# Side-chain choices in a minibinder for EutN

The binder covers a surface of the ethanolamine utilization protein EutN made of strands, helices and connecting loops. Isoleucines and methionines give this surface hydrophobic character, with polar and charged residues alongside them.

The target sequence is: MVTARLIDNIWATRKAEKLNGMKLMIAEIVGGSRDGERMIVCDVIGAGIGDRVIITTGSAARRMLEDDAIPVDAAVIGIIDESCESV

The starting design is a helical minibinder of 93 residues: SDEEEVRAVIKLFASIADEMLKEAKKPETRRMIEKHGYSAEESISYIEKAKEAAKEGRPGRALRYLRKAMRDRKAHKRLRAIATRHLLEFVNQ

Folding the sequences together gives this model.
Amino acid sequence: MVTARLIDNIWATRKAEKLNGMKLMIAEIVGGSRDGERMIVCDVIGAGIGDRVIITTGSAARRMLEDDAIPVDAAVIGIIDESCESV
Amino acid sequence: SDEEEVRAVIKLFASIADEMLKEAKKPETRRMIEKHGYSAEESISYIEKAKEAAKEGRPGRALRYLRKAMRDRKAHKRLRAIATRHLLEFVNQ
């Protein structure tokens, strides 16, 4: 499980169209030993580019998505609202 | 280990929902939500659905309901602050 910032969209969302609102994005890991590493994640909650997010992987990610046809092992589980933590 | 992470995520969303529900019932929070054109009762309804989804072991559904309950940055600022605090505590252990 990692904290990351969403940095770009990926043009594969149409294959998951029956799960409306899902999209694949590129995330850049923030902090820890993997800081700066990039990964592909599925966003089911409408997070945007620039958002700081928490990502779960593996079986937990697949449980979050509830659809084994989605070809990624990473899911956004929350958005850290920077206006709420600021100062 | 994977099952433990699933349970932890479910527990996280249930804890967020519980605290958000208490906050959404406070008069000042209701006034802020309604001042910006949103329904406090709608937020409460979505939070209750998130709690039910967590009890059913459906964390993806719980998360989607929580997002609907707090979708506006200004109207739902206090609800979003609760979620952010829980998320930060969760990753920092």
């Amino acid at each position: 499980m990692v904290t990351a910032r969403l940095i770009d969209n990926i043009w594969a969302t149409r294959k998951a169209e029956k799960l409306n609102g899902m999209k694949l994005m590129i995330a850049e890991i923030v902090g820890g030993s993997r800081d700066g590493e990039r990964m592909i994640v599925c966003d089911v909650i409408g997070a945007g580019i620039g958002d700081r997010v928490i990502i779960t992987t593996g079986s937990a990610a697949r449980r979050m998505l509830e659809d084994d046809a989605i070809p990624v092992d990473a899911a956004v589980i929350g958005i850290i609202d920077e206006s709420c933590e600021s100062v | 280990s994977d099952e433990e992470e699933v349970r932890a995520v479910i527990k996280l969303f249930a804890s967020i929902a519980d605290e958000m529900l208490k906050e959404a019932k406070k008069p000042e929070t209701r006034r802020m939500i309604e001042k910006h054109g949103y329904s406090a009762e709608e937020s409460i309804s979505y939070i209750e659905k998130a709690k039910e989804a967590a009890k059913e072991g459906r964390p993806g559904r719980a998360l989607r309901y929580l997002r609907k309950a707090m979708r506006d940055r200004k109207a739902h600022k206090r609800l979003r602050a609760i979620a952010t605090r829980h998320l930060l505590e969760f990753v920092n252990q």

Every structure and every verdict on binding here comes from computation, and none is measured. The binder meets the target mainly through helices 1, 4 and 5. Each mutant carries one mutation on the template, meaning the best design so far. Target residues are always identified as such, and all others belong to the binder.

1. Does p.Leu63Phe affect how the binder binds the target? It seems to: predicted binding weakens. Leu63, on helix 4, rests against target Ile45, Met64 and Ile77. The mutant cannot be placed reliably on the target, so its contacts are unknown. One plausible reading is that a rigid aromatic ring fits this hydrophobic patch less well than a smaller, branched side chain. Leu63 stays.

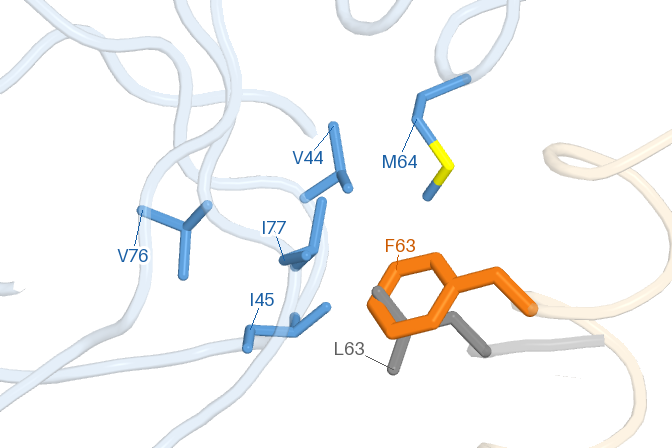
The site of p.Leu63Phe, with the old side chain gray, the new one orange, and target residues including Ile45, Met64 and Ile77 blue. Throughout, dashed lines are the polar contacts of just the one model drawn; some don't hold up in repeat predictions, and the text doesn't count them.

2. Does p.Val9Ile make the binder bind better? Yes, predicted binding goes up by a large margin. On helix 1, Val9 only grazes target Met64 and Ile77, whereas Ile9 settles against target Met1, Thr56 and Ile77. Arg64 also gains a contact with target Val44. The extra carbon probably fills space that valine leaves open. This mutant becomes the template.

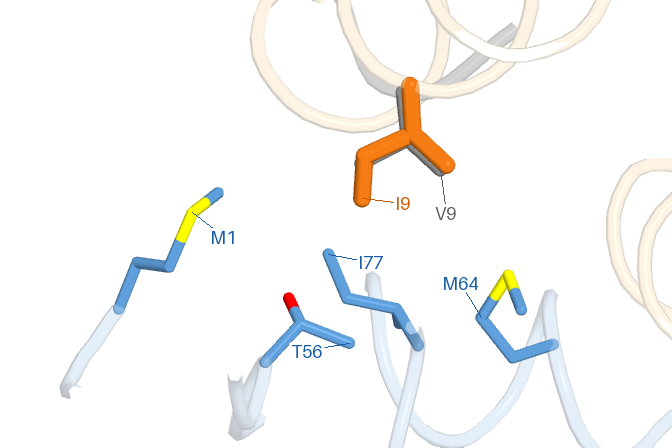
The site of p.Val9Ile, with target Met1, Thr56, Met64 and Ile77.

3. Could p.Thr84Phe weaken the interaction? Yes, it is predicted to. Thr84, on helix 5, touches target Ile80 and Cys84 and hydrogen-bonds to the backbone of target Asp81. Phe84 keeps only the first of these contacts. Nearby, Arg80 loses its salt bridge to target Asp81, and Ala81 parts from target Cys84, suggesting that the bulky ring disturbs its neighbours. Thr84 stays.

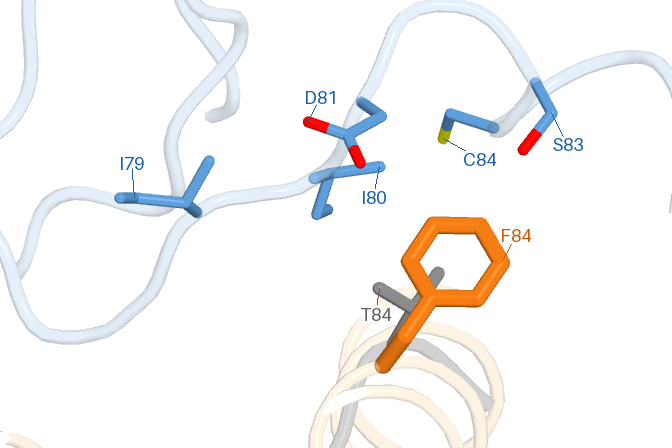
The site of p.Thr84Phe, with target Ile80, Asp81 and Cys84.

4. Is it true that p.Phe13Tyr would favor binding relative to the template? True, according to the prediction. Phe13, on helix 1, lies against target Met64 and Ile77. Tyr13 still meets the methionine and now hydrogen-bonds to the backbone of target Ile77. The added hydroxyl appears to find a polar partner within a hydrophobic patch. Tyr13 joins Ile9 in the template.

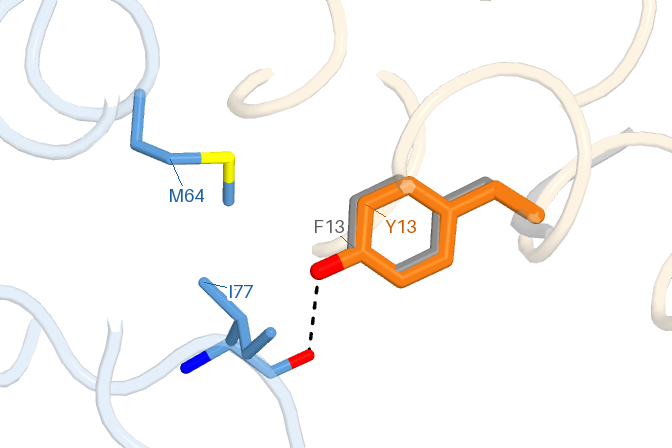
The site of p.Phe13Tyr, with target Met64 and Ile77.

5. If p.Thr84Ala were the only difference from the template, would binding remain the same? Yes, predicted binding is about the same. Ala84 only brushes target Ile79 and Ile80, giving up the backbone hydrogen bond to target Asp81 and the contact with target Cys84. Arg64, Arg80 and Ala81 lose contacts too, but Arg73 and Arg80 form salt bridges with target Glu82. These may compensate, or a small side chain may simply fit more easily than phenylalanine. Thr84 is kept.

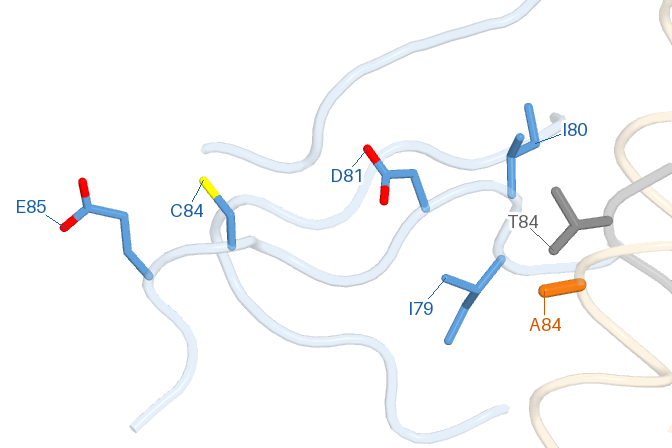
The site of p.Thr84Ala, with target Ile79, Ile80, Asp81 and Cys84.

6. Is p.Arg58Asn affinity-enhancing, affinity-reducing or affinity-neutral? It is predicted to be neutral. Arg58, in a loop, forms a salt bridge with target Glu66, while the shorter, uncharged asparagine finds no lasting partner. Arg64 leaves target Val44 and pairs with that same glutamate, which may offset the loss. The template is unchanged.

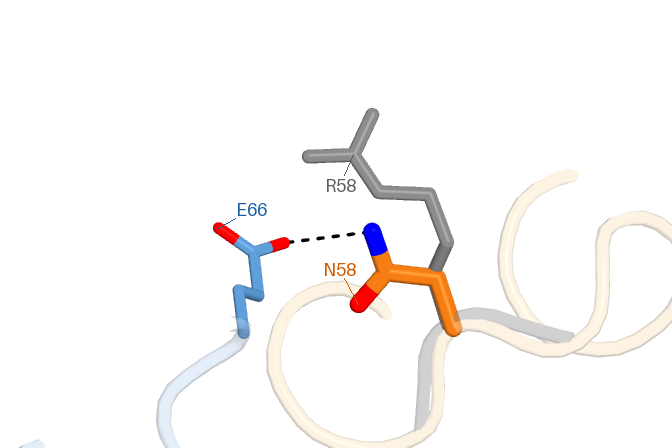
The site of p.Arg58Asn, with target Glu66.

7. Does p.Asp2Thr affect binding to the target? It doesn't appear to in the prediction. Asp2, at the start of helix 1, touches target Ser59 and hydrogen-bonds to both its side chain and its backbone. Thr2 keeps the touch but neither bond. Such bonds at a helix end may add little because water competes for them. Asp2 remains.

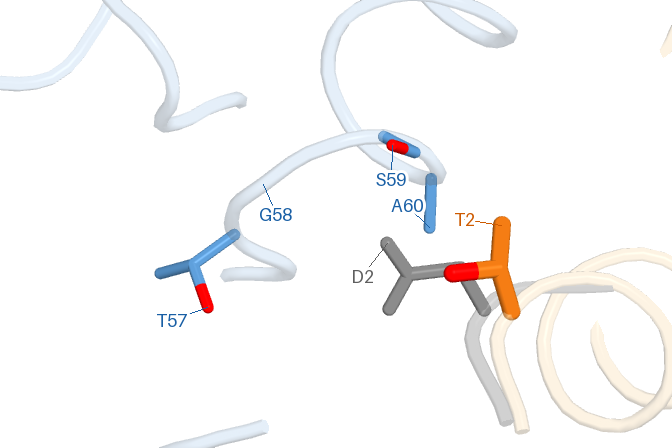
The site of p.Asp2Thr, with target Ser59 and its neighbours.

8. Does p.Val91Tyr make the binder hold the target better? No, computed binding stays about the same. Val91, on helix 5, meets target Ile54. Tyrosine keeps that contact and also reaches target Met1, Val2 and Thr3. Covering the end of the target chain seems to add little, so a wider footprint need not be a better one. Val91 stays.

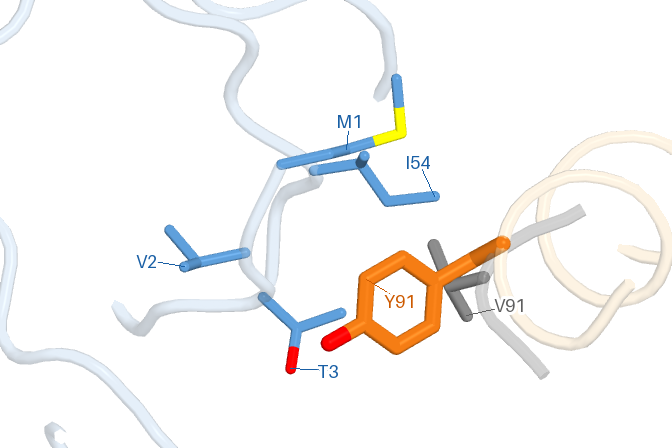
The site of p.Val91Tyr, with target Met1, Val2, Thr3 and Ile54.

9. Could p.Arg80Tyr weaken the interaction? That is unlikely; it is expected to stay similar. On helix 5, the salt bridge from Arg80 to target Asp81 gives way to tyrosine resting against the same residue. Elsewhere, Arg73 pairs with target Asp51 and Thr84 touches target Ile80, while Arg64 leaves target Val44. The gains and losses may cancel, and the mutation is not adopted.

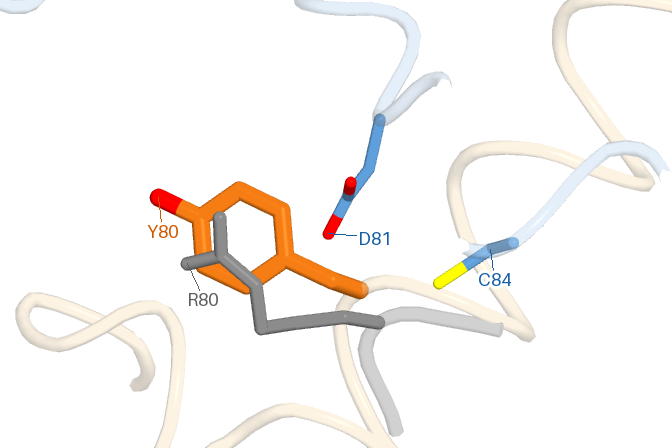
The site of p.Arg80Tyr, with target Asp81 and Cys84.

10. Is it true that p.Ala81Leu would favor binding? False; modelled binding is essentially unaffected. Both alanine and leucine at this helix 5 position touch target Cys84. The larger side chain finds no further partner, so its extra hydrophobic surface probably goes unused. The template keeps Ala81.

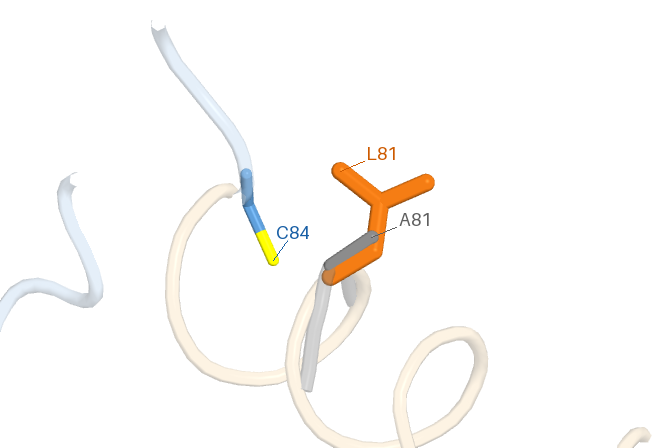
The site of p.Ala81Leu, with target Cys84.

11. With p.Tyr13Trp as the only change, would binding remain the same? No, it is predicted to decrease. Tryptophan preserves the hydrogen bond to the backbone of target Ile77 but loses tyrosine's contact with target Met64. New contacts, from Ile9 to that methionine and from Arg58 and Gly60 to target Glu66, do not make up the difference. Taken with phenylalanine, this suggests that position 13 does best when one ring supplies both the packing and the bond. Tyr13 stays.

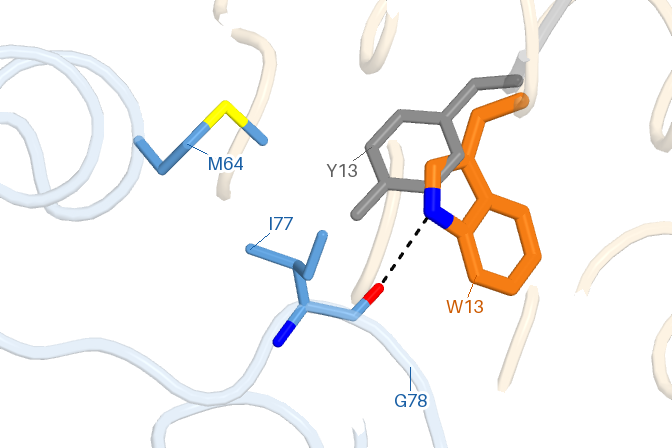
The site of p.Tyr13Trp, with target Met64, Ile77 and Gly78.

12. Does p.Leu87Pro enhance affinity, reduce it or leave it alone? It reduces predicted affinity. Leu87, on helix 5, sits against target Ile54 and Gly78, which proline hardly reaches. The binder shifts, and although some contacts form, others break, including that of Leu63 with target Ile77. Proline lacks both leucine's reach and a backbone amide hydrogen, so it probably costs packing and strains the helix. Leu87 is kept.

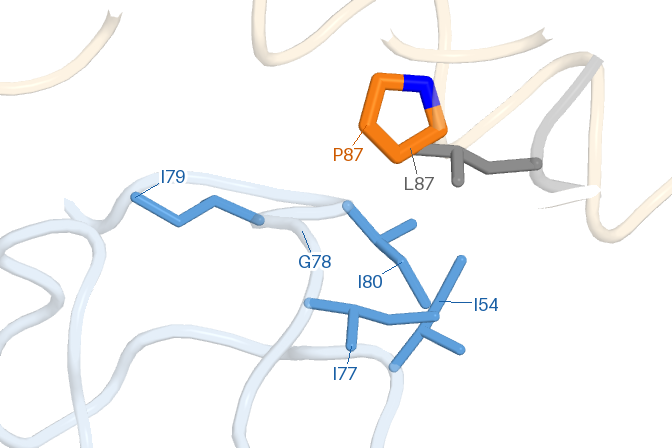
The site of p.Leu87Pro, with target Ile54, Gly78 and Ile79.

13. Does p.Arg80Trp affect how the binder binds? It seems to: predicted binding improves. Position 80 trades its salt bridge to target Asp81 for packing against target Ile79, and Arg73 pairs with target Asp51. That pairing also appears with tyrosine at position 80, without an overall gain, so the likelier cause is the broad indole ring covering the isoleucine. Trp80 joins Ile9 and Tyr13 in the template.

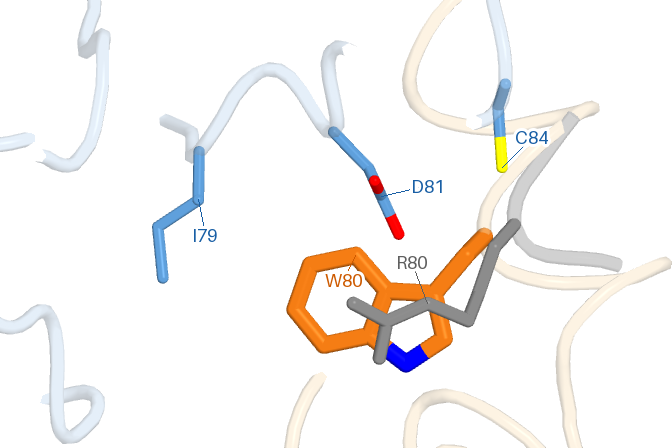
The site of p.Arg80Trp, with target Ile79, Asp81 and Cys84.

14. Does p.Arg67Tyr make binding better? No, it is predicted to stay about the same. Arg67, on helix 4, lies against target Ile45 and hydrogen-bonds to its backbone. Tyr67 touches target Ile45, Gly78 and Ile79, bonding to the backbone of the last instead. Ile9 gains contact with target Met64, while Asp2 loses packing against target Ser59. It looks like an even exchange, and Arg67 remains.

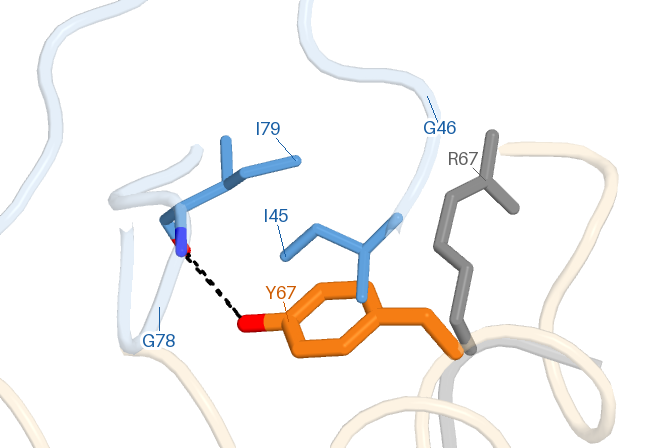
The site of p.Arg67Tyr, with target Ile45, Gly78 and Ile79.

15. Could p.Glu41Asp weaken the interaction? Probably not; computed binding stays similar. Position 41 lies on helix 3, and neither side chain makes a lasting contact with the target. Shortening it while keeping its negative charge presumably leaves the interface undisturbed. The template keeps Glu41.

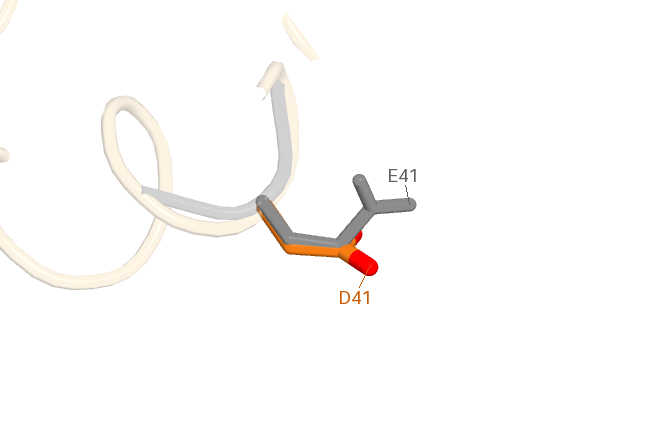
The site of p.Glu41Asp, with no target residue near enough to be drawn.

16. Is it true that p.Leu88Lys would favor binding relative to the template? False; it is predicted to disfavor it. Leu88, on helix 5, touches target Ile80 and Glu85. Lysine keeps only the isoleucine contact and forms no salt bridge with the glutamate. A flexible, charged side chain probably covers this spot less well than a branched hydrophobic one. Leu88 stays.

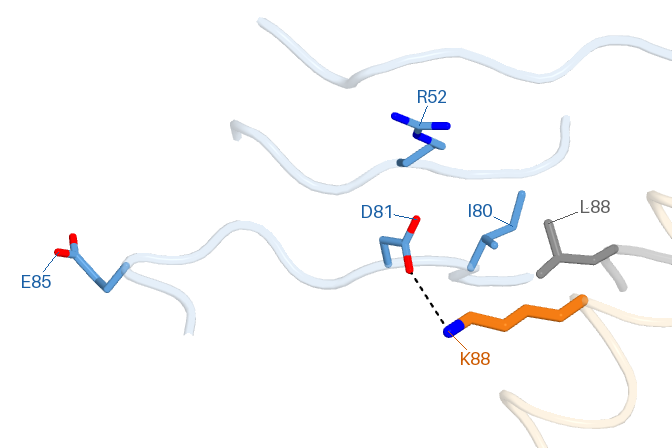
The site of p.Leu88Lys, with target Arg52, Ile80, Asp81 and Glu85.

17. If p.Ala8Glu were the only difference, would binding remain the same? Yes, it is expected to stay about level. Although position 8 is next to Ile9 on helix 1, neither alanine nor glutamate engages the target consistently. Successive helix residues point in different directions, which probably explains the tolerance for added size and charge. Ala8 is kept.

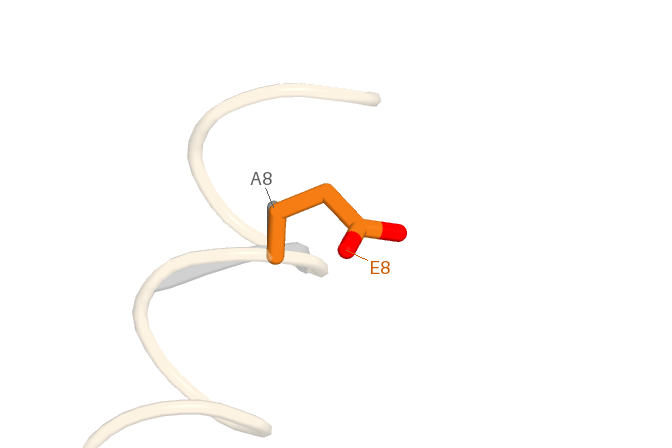
The site of p.Ala8Glu, with no target residue near enough to be drawn.

18. Is p.Glu5Tyr affinity-enhancing, affinity-reducing or affinity-neutral? It is predicted to be affinity-reducing. Glu5, on helix 1, touches target Met1 and hydrogen-bonds to target Thr56. Tyrosine lies against target Met1, Thr56 and Ala60 without that bond. Val91 gains contact with target Met1, but Ile9 leaves target Thr56, and Asp2 loses its packing and backbone bond with target Ser59. The ring may be displacing its neighbours. Glu5 stays.

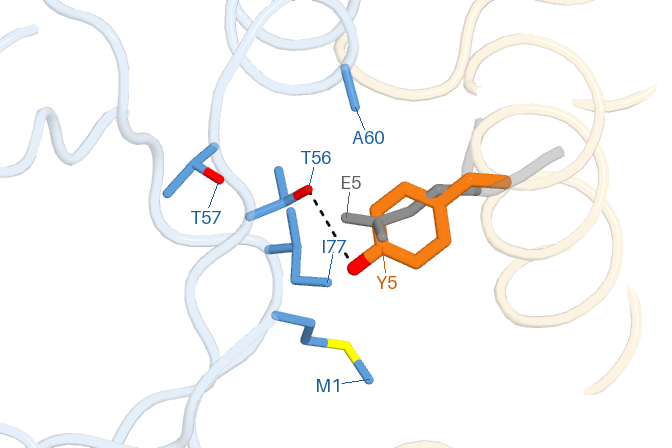
The site of p.Glu5Tyr, with target Met1, Thr56 and Ala60.

The best design overall is mutant 13, which combines p.Val9Ile, p.Phe13Tyr and p.Arg80Trp. Its interface is modelled with confidence, and its predicted binding is far better than that of the starting design.

Its sequence is: SDEEEVRAIIKLYASIADEMLKEAKKPETRRMIEKHGYSAEESISYIEKAKEAAKEGRPGRALRYLRKAMRDRKAHKRLWAIATRHLLEFVNQ

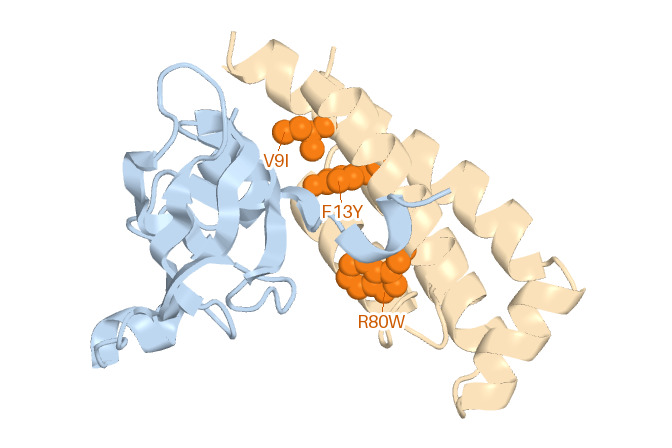
The whole final complex, with the target pale blue, the binder pale orange and the side chains that differ from the start as orange spheres.

What, then, does EutN want from a binder? The predictions favor closely fitted hydrophobic side chains around target Met64 and Ile77: isoleucine at position 9, leucine at 63, and a tyrosine at 13 that also bonds to the target backbone. Along helix 5, they favor tryptophan at 80 against target Ile79, leucine at 87 against target Ile54 and Gly78, and leucine at 88 against target Ile80. At position 5 they prefer glutamate, which bonds to target Thr56.

They are largely indifferent to the mutations tried at positions 2, 8, 41, 58, 67, 81 and 91, even where contacts are added or removed. They disfavor the larger rings tried at 5, 13, 63 and 84, proline at 87 and lysine at 88. Added bulk is predicted to help only in particular places, apparently where it reaches hydrophobic surface or a backbone partner without unsettling the surrounding fit.